User: The target is glutathione S-transferase from Candidatus Liptonbacteria: MQTKKQNQKIILHACTKADWQKAQKDQEYKVSSLDSEGFIHCSEADTIIGVANSHWKGRLDLVLLIIDSVKVKSEIKYELDPKGGKIYPHIYGPLNLDAVIKVKDFLPNSNGIFDKSSLSFLKTKTAV
The starting antibody Fv, numbered sequentially along each chain: VH: EVQLQQSGPELVKPGASVKMSCKASGYDFTYSMTHWVKQKPGQGLEWIGYIYYAYGRLKYNEKFKGKATLTSDKSSSTAYMELSSLTSEDSAVYYCARSFTLSYWGQGTLVTVSA VL: DIVMTQSPATLSVTPGDRVSLSCRASQSISSYLHWYRQKSHESPRLLIKYANTLMSGIPSRFSGSGSGSDFTLSINSVEPEDVGVYYCQNNYRQTFTFGSGTKLEIK

Folding the sequences together gives this model.
Amino acid sequence: MQTKKQNQKIILHACTKADWQKAQKDQEYKVSSLDSEGFIHCSEADTIIGVANSHWKGRLDLVLLIIDSVKVKSEIKYELDPKGGKIYPHIYGPLNLDAVIKVKDFLPNSNGIFDKSSLSFLKTKTAV
Amino acid sequence: EVQLQQSGPELVKPGASVKMSCKASGYDFTYSMTHWVKQKPGQGLEWIGYIYYAYGRLKYNEKFKGKATLTSDKSSSTAYMELSSLTSEDSAVYYCARSFTLSYWGQGTLVTVSA
Amino acid sequence: DIVMTQSPATLSVTPGDRVSLSCRASQSISSYLHWYRQKSHESPRLLIKYANTLMSGIPSRFSGSGSGSDFTLSINSVEPEDVGVYYCQNNYRQTFTFGSGTKLEIK
Repeated sequence: MQTKKQNQKIILHACTKADWQKAQKDQEYKVSSLDSEGFIHCSEADTIIGVANSHWKGRLDLVLLIIDSVKVKSEIKYELDPKGGKIYPHIYGPLNLDAVIKVKDFLPNSNGIFDKSSLSFLKTKTAV
Repeated sequence: EVQLQQSGPELVKPGASVKMSCKASGYDFTYSMTHWVKQKPGQGLEWIGYIYYAYGRLKYNEKFKGKATLTSDKSSSTAYMELSSLTSEDSAVYYCARSFTLSYWGQGTLVTVSA
Repeated sequence: DIVMTQSPATLSVTPGDRVSLSCRASQSISSYLHWYRQKSHESPRLLIKYANTLMSGIPSRFSGSGSGSDFTLSINSVEPEDVGVYYCQNNYRQTFTFGSGTKLEIK
């Protein structure tokens, strides 16, 4: 269990604008993967583009939740994805909203593909 | 469409072992979490453990460590539970259930331990 | 380990009654509390997840409330098909424990 770390780490989660609006009314964020797998799927800056293109090509209704992992009350585990061999952060429980430090539109390019321009707002945060 | 089909009833002698199956259909078994639950006649539900193939994860209720062994086979989309050193206290219906919140249940496997 | 205590053990009611079933956890489990119904000779069925979220296909007369350690399942107007045993279950921090059940029966 990691309740404190020496340095803070930014993790990312993409969801629809509607889901984020619902979370604000509920005062916590829940998603269907909590029911099916017991955790919320998250990414880091170097993996989120691949995930987005695998699942959400052409979507214009997404936002990116910029999450300070130190403020997350639920347990975070870094686990190997069985498909791709990469390690991803997983939040094992609902996400408390005070851990979400910023919410930004998450948009693909004109061809419907997510690329580095989709993350231009993260330039200073990806150095963590 | 999502279905869990459990193996048929078992009549076994004390001291023996039994292995039962839970075959899944209608989804990708790689991301399949399978729970097992015990229910003695006229009694409540007791969680045994789960197996999650994708992450190679097993978790047991401490009470059932040494009694139950959970395995799975991706190629057949089947989860298994083996019960060892059977006694009359093991006579029960055993359910498999899918998803972290136990959303989908098999029909149960009746195990009767009789001398 | 987290102990789940249900009360009453048996509840005998008349159709149309409003009923409440209690579930108490031995420590806070936030909203990680789920309700199941098991009818005679059937597998359990998930009714409510995360304390208050009604599963698809479950009648609106069912509702759940509570957080922390005290939880309630309510049936606004009991119908004959509601007979069965109701179990609460927690999955807090990947522990999975059921309560002892409340039997709901018609007088």

Advisor: All structures and outcomes here come from computational prediction, not from an assay.

User: Heavy-chain Tyr55 to Arg with light-chain Tyr50 to Phe: good idea or bad idea for predicted binding?

Advisor: Tyr55, in CDR-H2, packs against the target's Phe39, Glu79, Pro82 and His90, while Tyr50, in CDR-L2, hydrogen-bonds to its Leu34 backbone. Bad idea; predicted binding drops. The mutant has no reliable pose, and either the lost ring or the lost hydroxyl could be responsible.

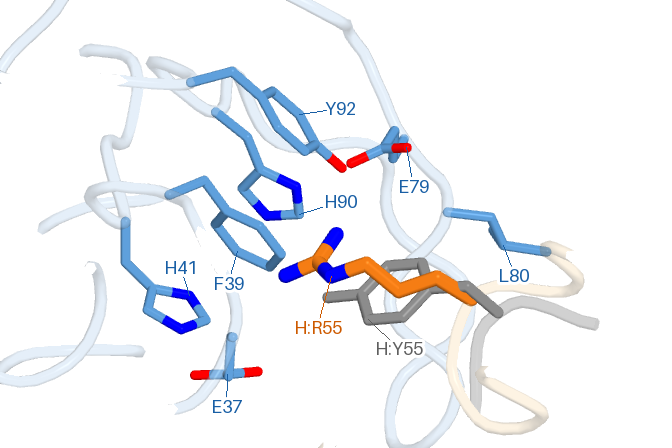
Heavy-chain Tyr55 to Arg, laid onto the earlier pose, with the old side chain gray, the new one orange and target residues including Phe39, Glu79 and His90 blue. The close-ups each come from a single predicted structure, whose polar contacts are dashed; some don't hold up in repeat predictions, and the text doesn't count them.

User: Is the target predicted to be bound less tightly after heavy-chain Tyr55 to Gln alone?

Advisor: This replaces the same ring against the target's Phe39, Pro82 and His90. Yes, less tightly, by prediction. No dependable pose emerges, perhaps because a flexible amide covers those rings poorly.

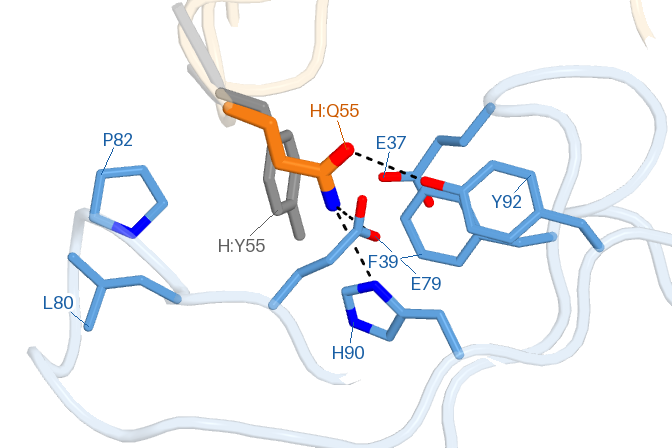
Heavy-chain Tyr55 to Gln near the target's Phe39, Pro82 and His90.

User: Should heavy-chain Ser99 to Tyr with light-chain Gln94 to Lys be avoided?

Advisor: Ser99, in CDR-H3, grazes the target's Asp35 and Ser36, and Gln94, in CDR-L3, rests on its Tyr92. Yes, modelled binding drops. The pose is uncertain; tyrosine may crowd the loop, but the two effects can't be separated.

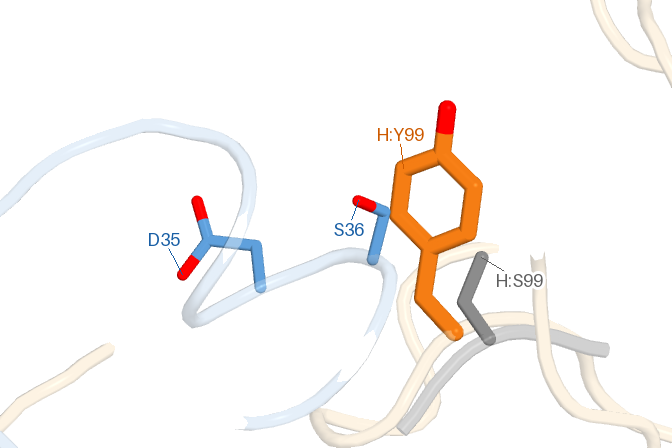
Heavy-chain Ser99 to Tyr beside the target's Asp35 and Ser36.

User: Should I expect heavy-chain Tyr55 to Ile to boost binding?

Advisor: The tyrosine lies against the target's Phe39, Glu79, Pro82 and His90. No, expect a decline. Like the arginine and glutamine mutants, this one lacks a convincing pose, suggesting that the patch needs a broad, flat ring and that hydrophobicity isn't enough.

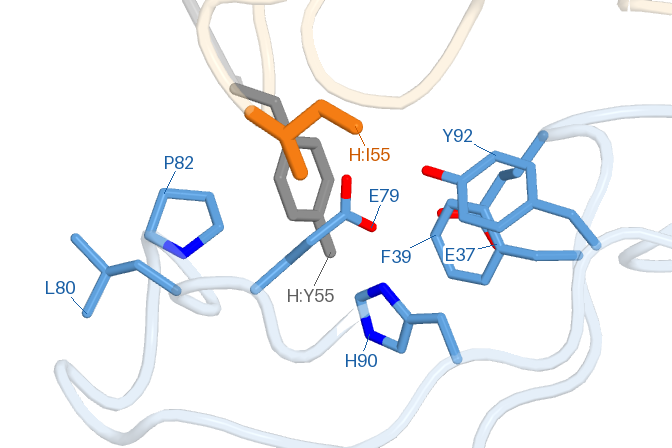
Heavy-chain Tyr55 to Ile near the target's Phe39, Pro82 and His90.

User: What would you expect from heavy-chain Tyr52 to Val?

Advisor: This CDR-H2 tyrosine hydrogen-bonds to the target's Glu37. Expect weaker binding, likely. The mutant can't be placed with confidence, and since valine removes both ring and hydroxyl, either loss might matter.

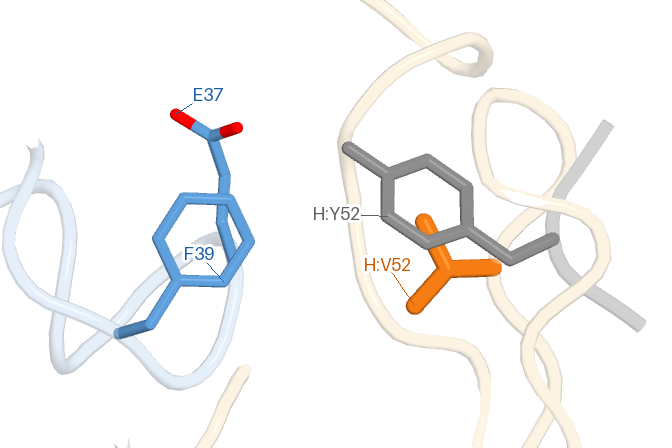
Heavy-chain Tyr52 to Val beside the target's Glu37 and Phe39.

User: Heavy-chain Met33 to His with light-chain Ser30 to Leu: good idea or bad?

Advisor: Met33, in CDR-H1, only brushes the target's Glu37, and Ser30, in CDR-L1, makes no lasting contact. Good idea; predicted affinity rises, and this mutant becomes the template, the design that further mutations build on.

His33 packs against Glu37, and Leu30 just reaches the target's Lys73. Hydrogen bonds also appear from heavy-chain Ser99 to the target's Asp35 backbone, light-chain Tyr32 to its Tyr92 backbone and light-chain Asn52 to its Lys30. Both chains seem to seat more snugly, though neither mutation can be credited alone.

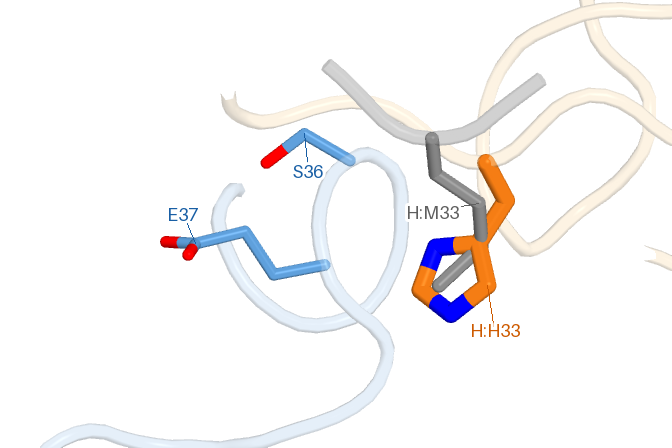
Heavy-chain Met33 to His beside the target's Ser36 and Glu37.

User: Is the target expected to be bound less tightly after heavy-chain Tyr52 to Pro?

Advisor: Tyr52 still hydrogen-bonds to the target's Glu37 in the template. Yes, far less tightly, the prediction says. There is no trustworthy pose. Proline lacks the aromatic ring, as valine does, and may also distort the backbone of CDR-H2.

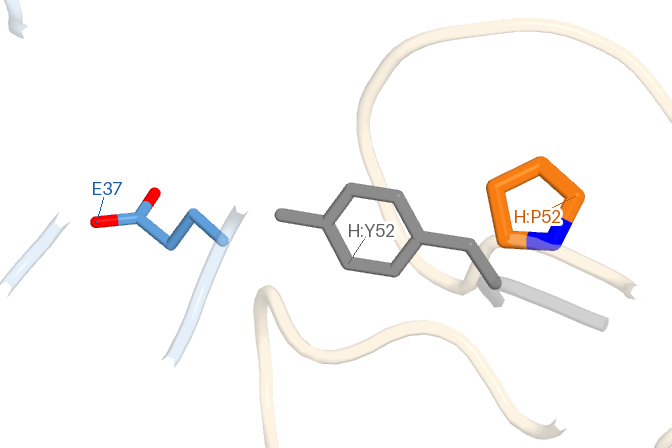
Heavy-chain Tyr52 to Pro beside the target's Glu37.

User: Should heavy-chain Tyr52 to Phe be avoided?

Advisor: This removes only the hydroxyl that bonds to the target's Glu37. No, it boosts predicted binding, and Phe52 joins the template. The ring lightly touches the target's Glu37 and Phe39. Alongside valine and proline, this suggests that the ring matters and the hydrogen bond is dispensable, although the contacts don't explain the gain itself.

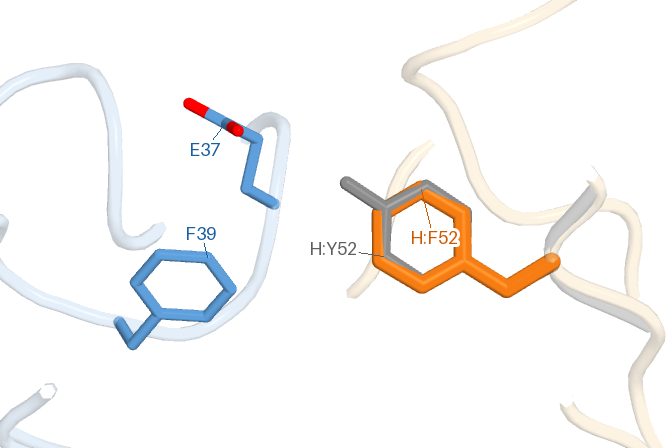
Heavy-chain Tyr52 to Phe beside the target's Glu37 and Phe39.

User: Should I expect light-chain Tyr50 to Glu to boost binding?

Advisor: In the template, Tyr50 packs against the target's Lys30, Leu34 and Pro94 and bonds to the Leu34 backbone. No, expect a steep decline. No credible pose remains. Glutamate probably loses the ring's packing and puts a charge against a partly nonpolar surface, which the nearby lysine apparently can't offset.

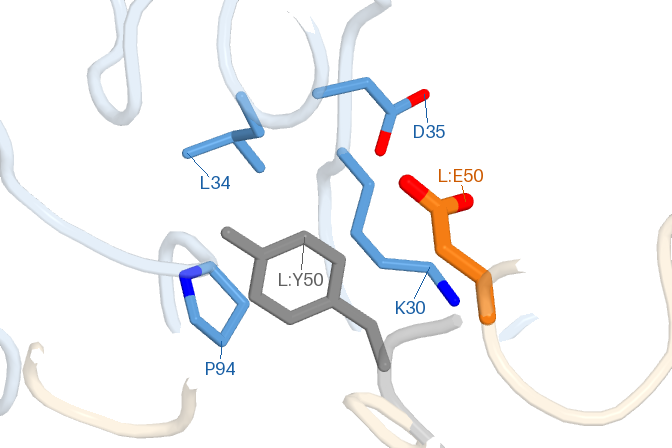
Light-chain Tyr50 to Glu near the target's Lys30, Leu34, Asp35 and Pro94.

User: What would you expect from heavy-chain Ser99 to Gly with heavy-chain Ser103 to Asn?

Advisor: Both sit in CDR-H3, where Ser99 skims the target's Asp35 and Ser36 and Ser103 has no consistent contact. Expect roughly unchanged binding, so the template stays. Gly99 skims the same pair and Asn103 just reaches Asp35, contacts probably too light to matter.

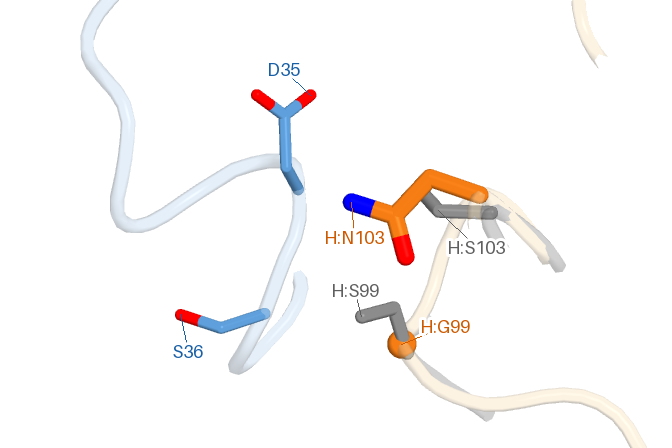
Heavy-chain Ser99 to Gly and Ser103 to Asn near the target's Asp35 and Ser36.

User: Heavy-chain Arg57 to Glu: good idea or bad?

Advisor: Arg57, in CDR-H2, forms a salt bridge with the target's Glu79 and a hydrogen bond with its Tyr92. Bad idea; computed binding drops. Glu57 pairs with the target's Lys77, which light-chain Gln94 now also bonds to, but it sits close to Glu79. Repulsion and the loss of arginine's bonds likely outweigh the gains.

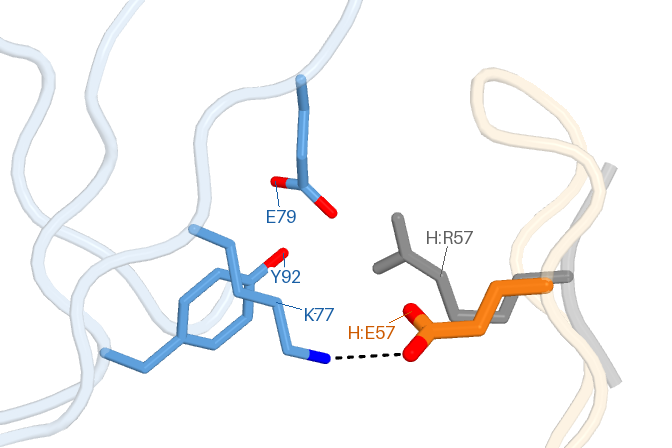
Heavy-chain Arg57 to Glu among the target's Lys77, Glu79 and Tyr92.

User: Is the target predicted to be bound less tightly after heavy-chain Arg57 to Asp?

Advisor: The same links to the target's Glu79 and Tyr92 are at stake. Yes, less tightly in the model. The shorter acid also lies near Glu79, without a salt bridge to Lys77. Heavy-chain Phe100 and Thr101 each lose a backbone hydrogen bond, to the target's Ser36 and Asp35 respectively. Both acids point to a preference for positive charge here.

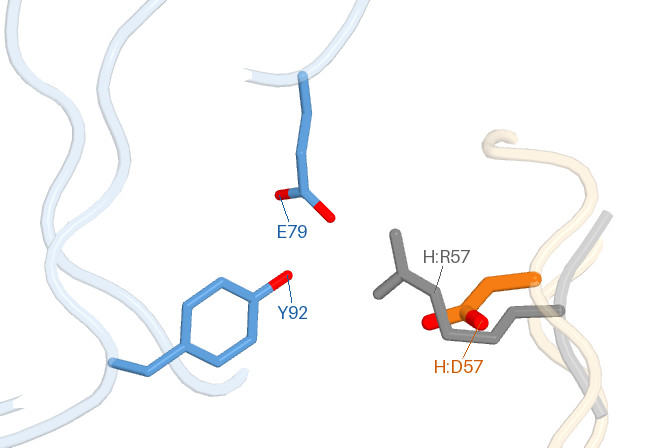
Heavy-chain Arg57 to Asp beside the target's Glu79 and Tyr92.

User: Should light-chain Tyr32 to His be avoided?

Advisor: This CDR-L1 tyrosine packs along the target's Tyr92, Gly93 and Pro94 and hydrogen-bonds to its Ser74 and Tyr92 backbone. No, it boosts modelled binding, and His32 enters the template. Histidine keeps the Ser74 bond and the Pro94 packing. A smaller polar ring may fit this loop more comfortably, but the reduced contacts don't establish why.

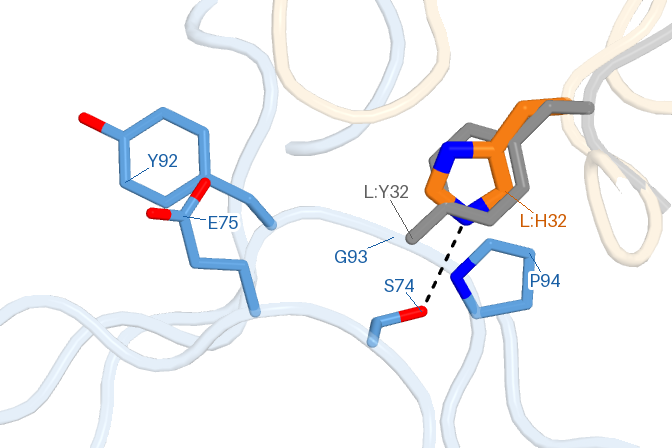
Light-chain Tyr32 to His near the target's Ser74, Tyr92, Gly93 and Pro94.

User: Should I expect heavy-chain Ser32 to Asn with heavy-chain Ser99 to Gly to boost binding?

Advisor: Ser32, in CDR-H1, grazes the target's Ser36, and in this template Ser99 bonds to its Asp35 backbone. Yes, a boost is predicted, and both mutations are kept.

Asn32 packs against Ser36, while Gly99 gives up that bond. Heavy-chain Phe52 settles onto the target's Glu37, and light-chain Arg93 gains a salt bridge to its Glu75. Heavy-chain Tyr31 leaves the target's Pro82, and light-chain Tyr50 loses a bond to its Lys30. A small shift in seating may explain the gain, but neither mutation is tried alone.

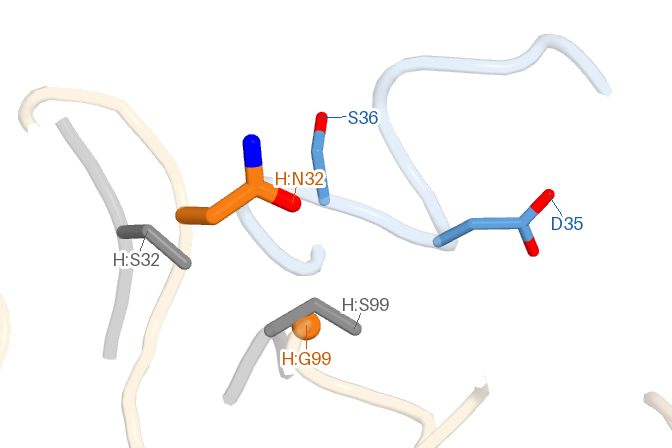
Heavy-chain Ser32 to Asn and Ser99 to Gly near the target's Asp35 and Ser36.

User: Which design is best overall?

Advisor: That last mutant, with a confidently modelled interface and far better predicted binding than the start. It carries heavy-chain Asn32, His33, Phe52 and Gly99, and light-chain Leu30 and His32: VH: EVQLQQSGPELVKPGASVKMSCKASGYDFTYNHTHWVKQKPGQGLEWIGYIFYAYGRLKYNEKFKGKATLTSDKSSSTAYMELSSLTSEDSAVYYCARGFTLSYWGQGTLVTVSA VL: DIVMTQSPATLSVTPGDRVSLSCRASQSILSHLHWYRQKSHESPRLLIKYANTLMSGIPSRFSGSGSGSDFTLSINSVEPEDVGVYYCQNNYRQTFTFGSGTKLEIK

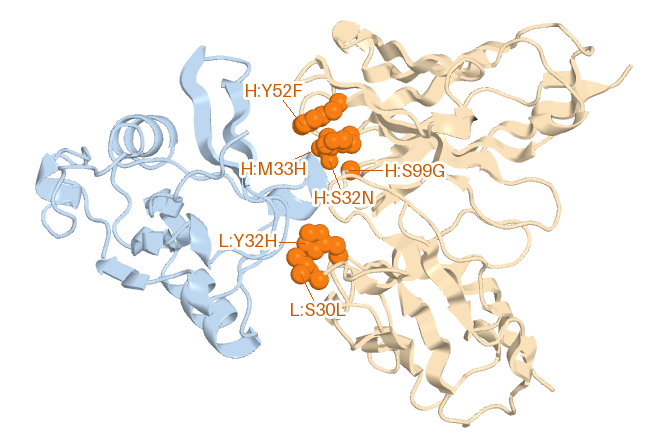
The final complex, with the target pale blue, the binder pale orange and the side chains that differ from the start as orange spheres.

User: What does this target want from a binder?

Advisor: The predictions favor a close fit around the target's Asp35 to Gly38. Heavy-chain Phe100 and Thr101 grip this stretch through backbone hydrogen bonds, heavy-chain Asn32 and His33 pack against it, and light-chain Lys49 pairs with Asp35.

Around that core, they favor aromatic rings: heavy-chain Phe52 on the target's Glu37, heavy-chain Tyr55 on its Phe39, Pro82 and His90, and light-chain Tyr50 on its Lys30, Leu34 and Pro94. Heavy-chain 57 suits a positive side chain facing the target's Glu79, and light-chain 32 suits histidine beside its Ser74.

They disfavor nonaromatic replacements for those three rings, acids at heavy-chain 57 and, less certainly, bulk at heavy-chain 99.